# Side chains at the interface of a minibinder and 7,8-dihydroneopterin aldolase

The target is 7,8-dihydroneopterin aldolase from Alphaproteobacteria, or possibly one domain of it: MTDKITITNMAFYAHHGVLDEEAKLGQRFYVDLVAELDLSAAGESDDYSKAVCYGQLYDAVAAVVHGPRAHLIEAIAERCARAVLDGFPPVQGAIVTVRKPSAPIVGNLDHVSVTVTRRRGAAA

The starting design is an 80-residue minibinder: NRPAQRALVAAAPAIARSVASLSPRKQLLGFYAGIVKKLEELVEENGLNPVETPELQAVGYELFLRFRRELADKPEREAQ

In silico complex, binder last:
């Protein structure tokens, strides 16, 4: 699948993390989503009913980030990928990046991030 | 609550000093814990609802980021 919808740099403030301080104070997280699907029917017809709504994709990601606390950004990324695949049948793959700017690492860095790729029919 | 926000900012130098003799990693984690403790004290002292503290939390977050940057820029850190 080469066609995709991309939503870049979705910004959230949430209380994920393994440290008690992260749970109490919260921090910023940024998420990118690439949803792999065939866009030809929507593109050829200009018919909204044939498109996957990127507002709904955003809402699915937001619901994960504002949902139950995860200890790991890997878990957030996994949950986002699953929410997209489970909630949007036309989507054949989800590539999710979660960025964490406030990693408790002594050093000059912009962020730590993970990227997961999940596709229908692939091994978990 | 702007007075609580100002109080949290004002407390940061003392928290930084309280951990200054520790290793860089322990300074970072100790500063983080100190900011959270002060935030919790300010929430209680000012009768704030936890739901109503997102601005205070954001101030704490920015103080952590500033401290991490300053800690990483110290000559001792650069020599390592």
């Amino acid at each position: 699948m080469t066609d995709k919808i991309t939503i870049t740099n979705m910004a959230f403030y949430a209380h994920h993390g393994v440290l008690d301080e992260e749970a109490k104070l919260g921090q910023r997280f940024y998420v990118d989503l690439v949803a792999e699907l065939d866009l030809s029917a929507a593109g050829e017809s200009d018919d909204y009913s044939k498109a996957v709504c990127y507002g709904q994709l955003y809402d699915a990601v937001a619901a994960v980030v504002h949902g139950p606390r995860a200890h790991l950004i890997e878990a957030i990324a996994e949950r986002c990928a699953r929410a997209v695949l489970d909630g949007f049948p036309p989507v054949q793959g989800a590539i999710v990046t979660v960025r964490k700017p406030s990693a408790p690492i002594v050093g000059n860095l912009d962020h730590v991030s993970v990227t997961v790729t999940r596709r229908r029919g692939a091994a978990a | 609550n702007r007075p609580a926000q100002r109080a949290l900012v004002a407390a940061a130098p003392a928290i930084a000093r309280s951990v200054a003799s520790l290793s860089p990693r322990k300074q970072l984690l100790g500063f983080y814990a100190g900011i959270v403790k002060k935030l919790e004290e300010l929430v209680e002292e000012n009768g704030l609802n936890p739901v109503e503290t997102p601005e205070l939390q954001a101030v704490g977050y920015e103080l952590f980021l500033r401290f991490r940057r300053e800690l990483a820029d110290k000559p001792e850190r650069e020599a390592q």

The site has two main parts. One runs from target Y13 to R28 and includes strand residues and a helix bearing E21, E22, K24 and L25. The other is a loop from target P101 to D110, with a nonpolar stretch at P104, I105 and V106. The binder meets both with its second and third helices.

All structures and outcomes here are computed predictions, and none has been tested in the laboratory. Each trial makes one edit to the binder and is compared with the reference, meaning the best design so far.

## The target's loop and helix

What does F64->H do in the binder's third helix? It makes the design far inferior by the score. F64 rests against target S102 and P104, whereas the histidine variant cannot be placed with confidence. Histidine keeps a ring but is smaller and more polar, so it probably covers the proline less well. The starting design remains the reference.

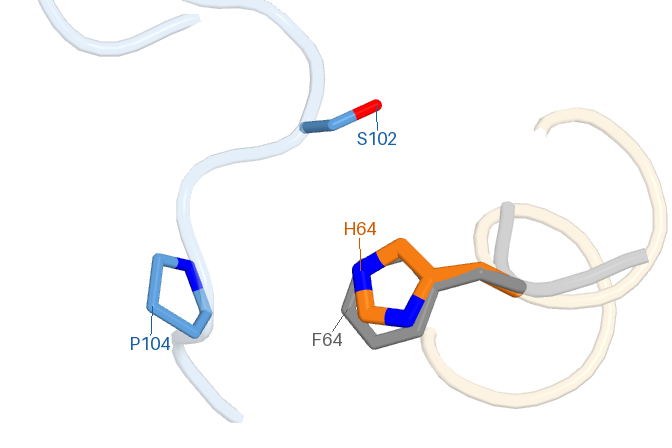
F64->H is shown with the old side chain in gray, the new one in orange, and target S102 and P104 in blue. These views use one predicted model apiece and draw its polar contacts as dashes; the text counts only contacts that most of the models share.

How does Y32->W fare in the second helix? It is inferior by the score and is dropped. Y32 lies among target L19, E21, E22 and L25, and no reliable arrangement emerges with tryptophan. The larger double ring may fit poorly against this part of the target, though there are no new contacts to confirm that.

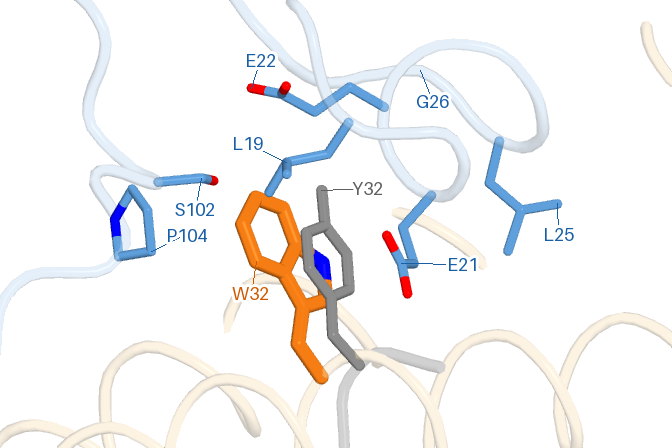
Y32->W is shown with target residues including L19, E21, E22 and L25.

What about A33->Y, one position along? This design is also inferior by the score, so alanine stays. A33 touches target E21 and has only a methyl group for a side chain. Where tyrosine would sit is uncertain, but a plausible reading is that the two helices approach too closely here for a bulky ring.

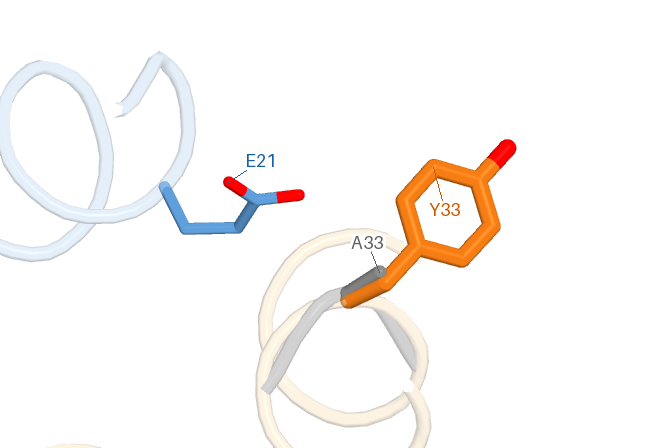
A33->Y is shown beside target E21.

What follows from D73->L in the third helix? By the score, the result is inferior, and the reference stands. D73 forms a hydrogen bond with target N108, which leucine only grazes. Binder A72 gains a contact with N108, but this apparently does not make up for a polar interaction that a hydrocarbon side chain cannot supply.

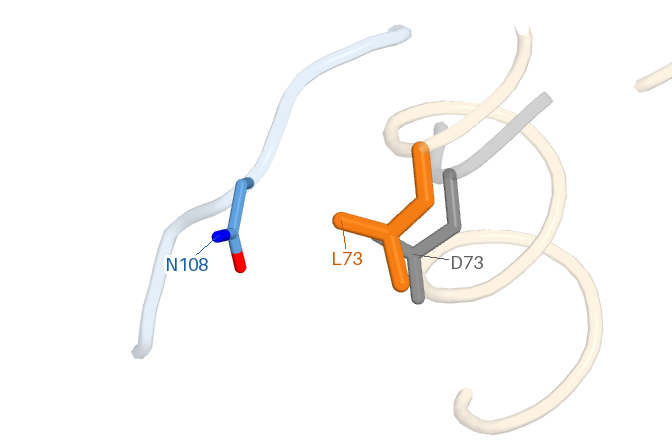
D73->L is shown beside target N108.

How does the third helix respond to F64->Q? The design is far inferior by the score, and phenylalanine is retained. The contact of F64 with target S102 and P104 again gives way to an uncertain placement. With both glutamine and histidine faring badly, the likely requirement is a large nonpolar surface against the loop.

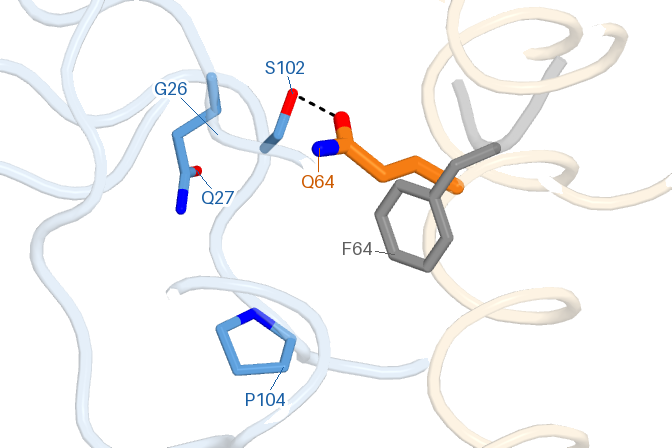
F64->Q is shown with target G26, Q27, S102 and P104.

What is the effect of L28->K in the second helix? It proves far inferior by the score and is set aside. L28 nestles against target P104, I105 and V106, while the lysine variant has no dependable position. Putting a charge against this nonpolar stretch would probably strip it of water without offering a partner in return.

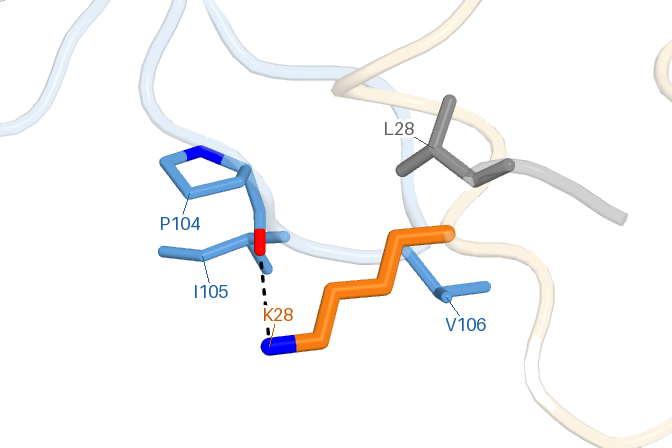
L28->K is shown with target P104, I105 and V106.

Where does R68->F, in the third helix, leave the design? It is far inferior by the score, so arginine remains. R68 donates hydrogen bonds to the backbone of target P101 and A103. The phenylalanine variant cannot be positioned reliably, and its ring has no equivalent donors. This suggests that the loop needs polar partners for its backbone as well as cover for its side chains.

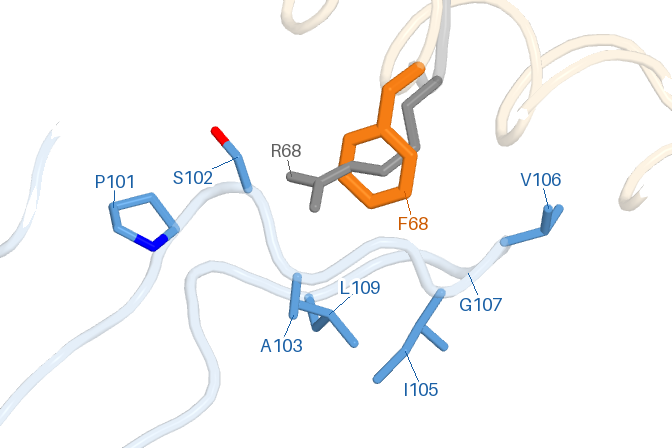
R68->F is shown with target loop residues including P101, S102, A103 and L109.

## Around target R28 and P104

What happens with Y61->E in the third helix? The design is far superior by the score and becomes the reference. Y61 leans on target Y13, Q27, R28 and S102. Glutamate gives up Y13 but keeps the others, adding a salt bridge with R28 and hydrogen bonds to the R28 backbone and to S102. A carboxylate seems to suit this polar spot because it can both pair with the positive charge and accept hydrogen bonds. E61 is carried forward.

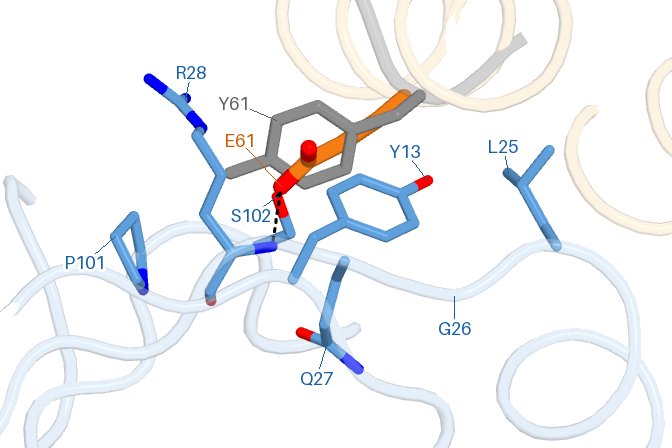
Y61->E is shown with target residues including Y13, Q27, R28 and S102.

What does E62->D change next door? The design is about level with the reference by the score, and the edit is not kept. Both glutamate and the shorter aspartate only brush target R28. The charge is preserved and the contact is marginal, which may be why side-chain length matters so little.

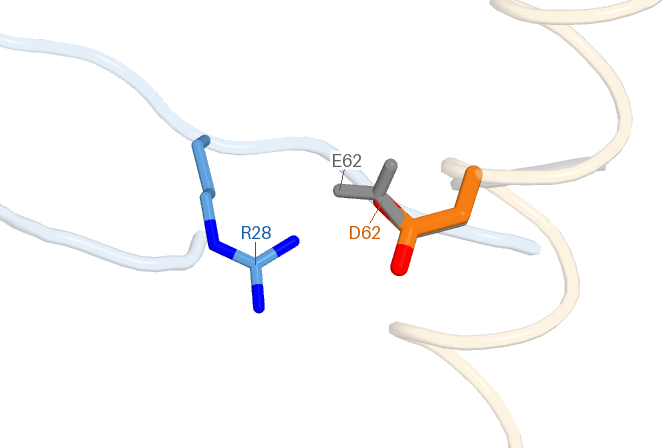
E62->D is shown near target R28.

How does R25->Q in the second helix compare? By the score it is essentially unchanged, so R25 stays. Arginine makes a hydrogen bond to the backbone of target P104, and glutamine reaches the backbone of both P104 and V106. Elsewhere, binder A72 gains contact with target N108, while binder E61 loses its close fit against target S102. These shifts may cancel, and a neutral donor appears to serve about as well as a charged one.

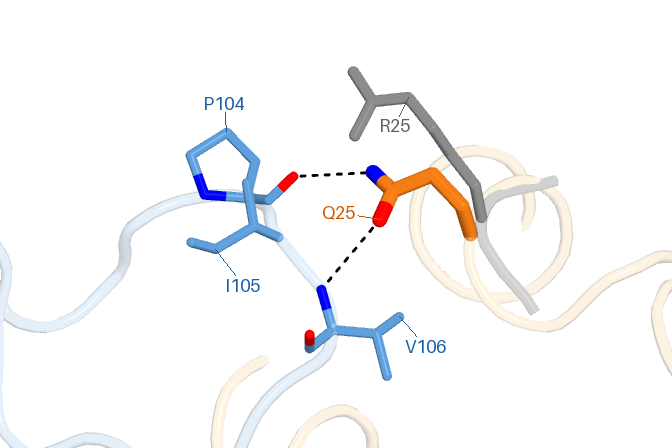
R25->Q is shown with target P104, I105 and V106.

What comes of R66->E in the third helix? The two designs are comparable by the score, and the reference keeps arginine. Neither side chain holds a consistent contact with the target, which probably explains why even a reversal of charge has so little effect.

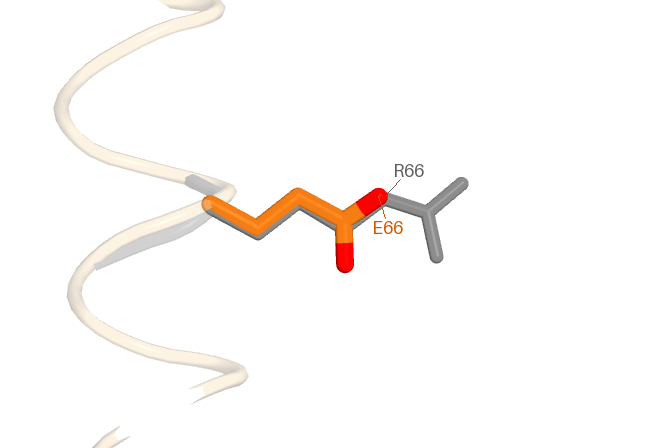
R66->E is shown alone, with no target residue close enough to be drawn.

## The strand at target Y13

How does A58->M fare in the third helix? It is superior by the score and joins E61 in the new reference. Alanine scarcely reaches target Y13, while methionine settles against it. A long, flexible, nonpolar side chain is well suited to an aromatic ring, and the added contact is a likely source of the gain. Binder Q57 also recovers a hydrogen bond to target H15 that is present in the starting design.

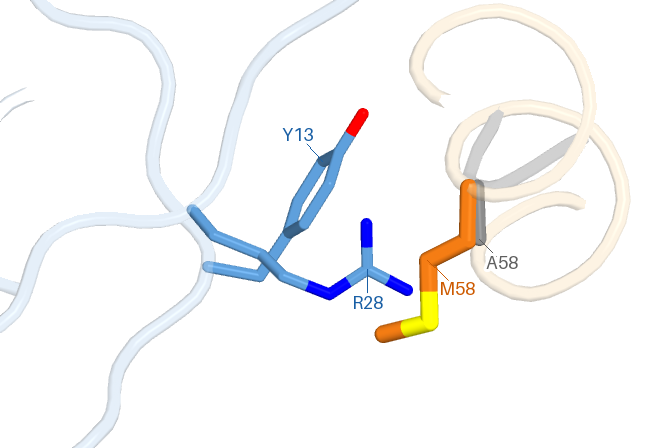
A58->M is shown with target Y13 and R28.

What does P54->E do, a helical turn earlier? The result is superior by the score, and the reference now carries E54, M58 and E61. Proline has no lasting contact with the target, whereas glutamate lies against target Y13. Binder Q57 also gains a hydrogen bond to the backbone of target K24. E54 shows no salt bridge with the target, so the benefit may come from its reach, or from releasing proline's constraint on the backbone.

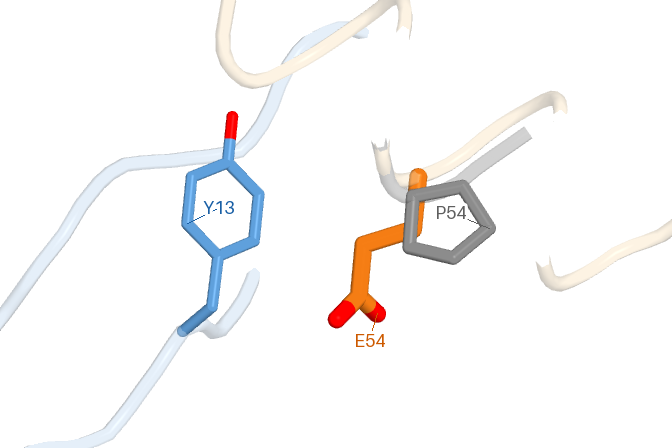
P54->E is shown beside target Y13.

What is the outcome of Q57->Y, between those positions? It is inferior by the score, and glutamine is kept. Q57 touches target Y13 and L25, with a backbone hydrogen bond to Y13 and another bond to the backbone of K24. Tyrosine preserves the Y13 and L25 interactions and adds contact with target H15, but loses the bond to K24. That bond appears to be worth more than the extra surface.

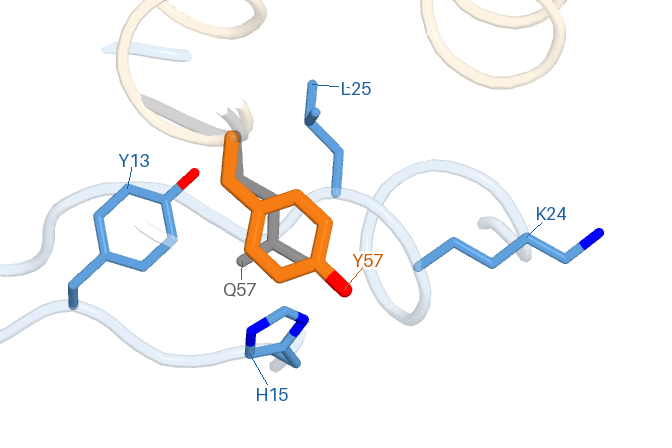
Q57->Y is shown with target Y13, H15, K24 and L25.

## The loop-facing end of the binder

What results from E70->D, further along the third helix? The design is about even by the score, and the edit is not carried forward. Neither residue engages the target in a sustained way, so shortening the side chain while keeping its charge presumably leaves the interface undisturbed.

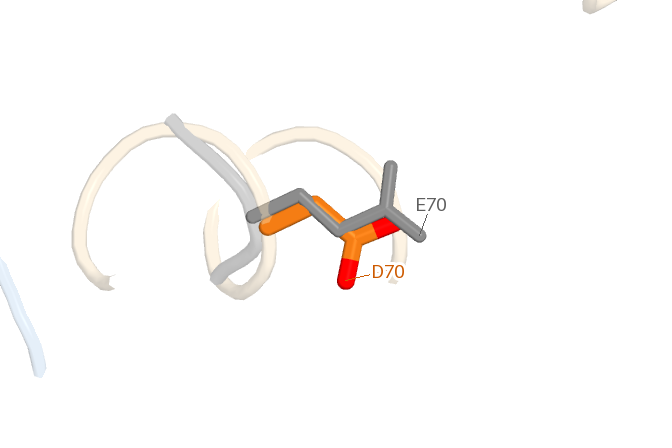
E70->D is shown without target residues, as none lies near enough.

How does the second helix take L28->S? By the score the design is far inferior, and leucine stays. Serine hardly reaches target P104, I105 and V106, all of which leucine covers. Other interactions disappear too: binder Y32 with target L19, binder F64 with target S102, and the hydrogen bond from binder R68 to the backbone of target L109. Together with the lysine result, this suggests that nonpolar bulk at position 28 helps seat the wider interface.

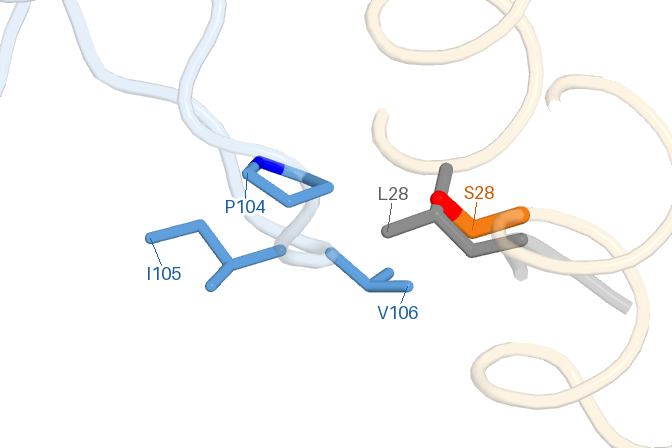
L28->S is shown with target P104, I105 and V106.

## The interface as a whole

The best design in the series carries Y61->E, A58->M and P54->E. It is far superior to the start by the score, and its interface is predicted with confidence.

Its sequence is: NRPAQRALVAAAPAIARSVASLSPRKQLLGFYAGIVKKLEELVEENGLNPVETEELQMVGEELFLRFRRELADKPEREAQ

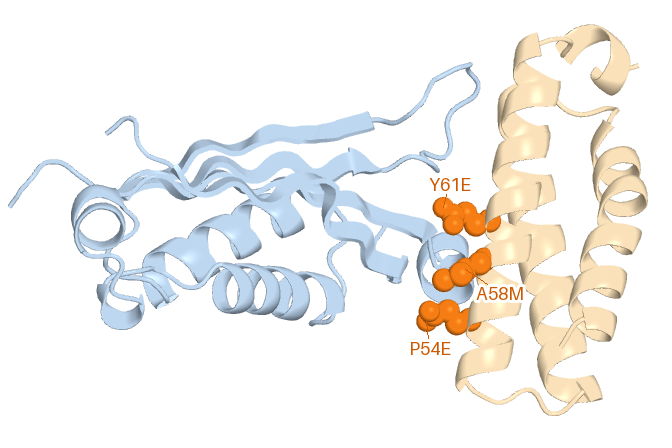
The whole final complex is shown with the target in pale blue, the binder in pale orange, and the side chains that differ from the start as orange spheres.

At the target's loop, the predictions favor nonpolar cover combined with hydrogen bonds. Binder L28 supplies aliphatic bulk against target P104, I105 and V106, and binder F64 sets a nonpolar ring against target S102 and P104. A long donor such as arginine is favored at binder position 68 to reach the loop's backbone, and a polar residue such as aspartate at position 73 to meet target N108.

At the target's strands, the predictions favor glutamate at binder position 61, paired with target R28, which gives the largest computed gain. They also favor side chains long enough to reach target Y13 from positions 54 and 58, and glutamine at 57 to bond with the backbone of target K24. Against the target's helix, tyrosine at binder position 32 and alanine at 33 are preferred to the larger residues tried.

The predictions argue against polar or charged replacements at binder positions 28 and 64, added bulk at 32 and 33, and trading hydrogen bonds for hydrophobic surface at 57, 68 and 73. Positions 25, 62, 66 and 70 tolerate the edits tried, with no clear predicted benefit.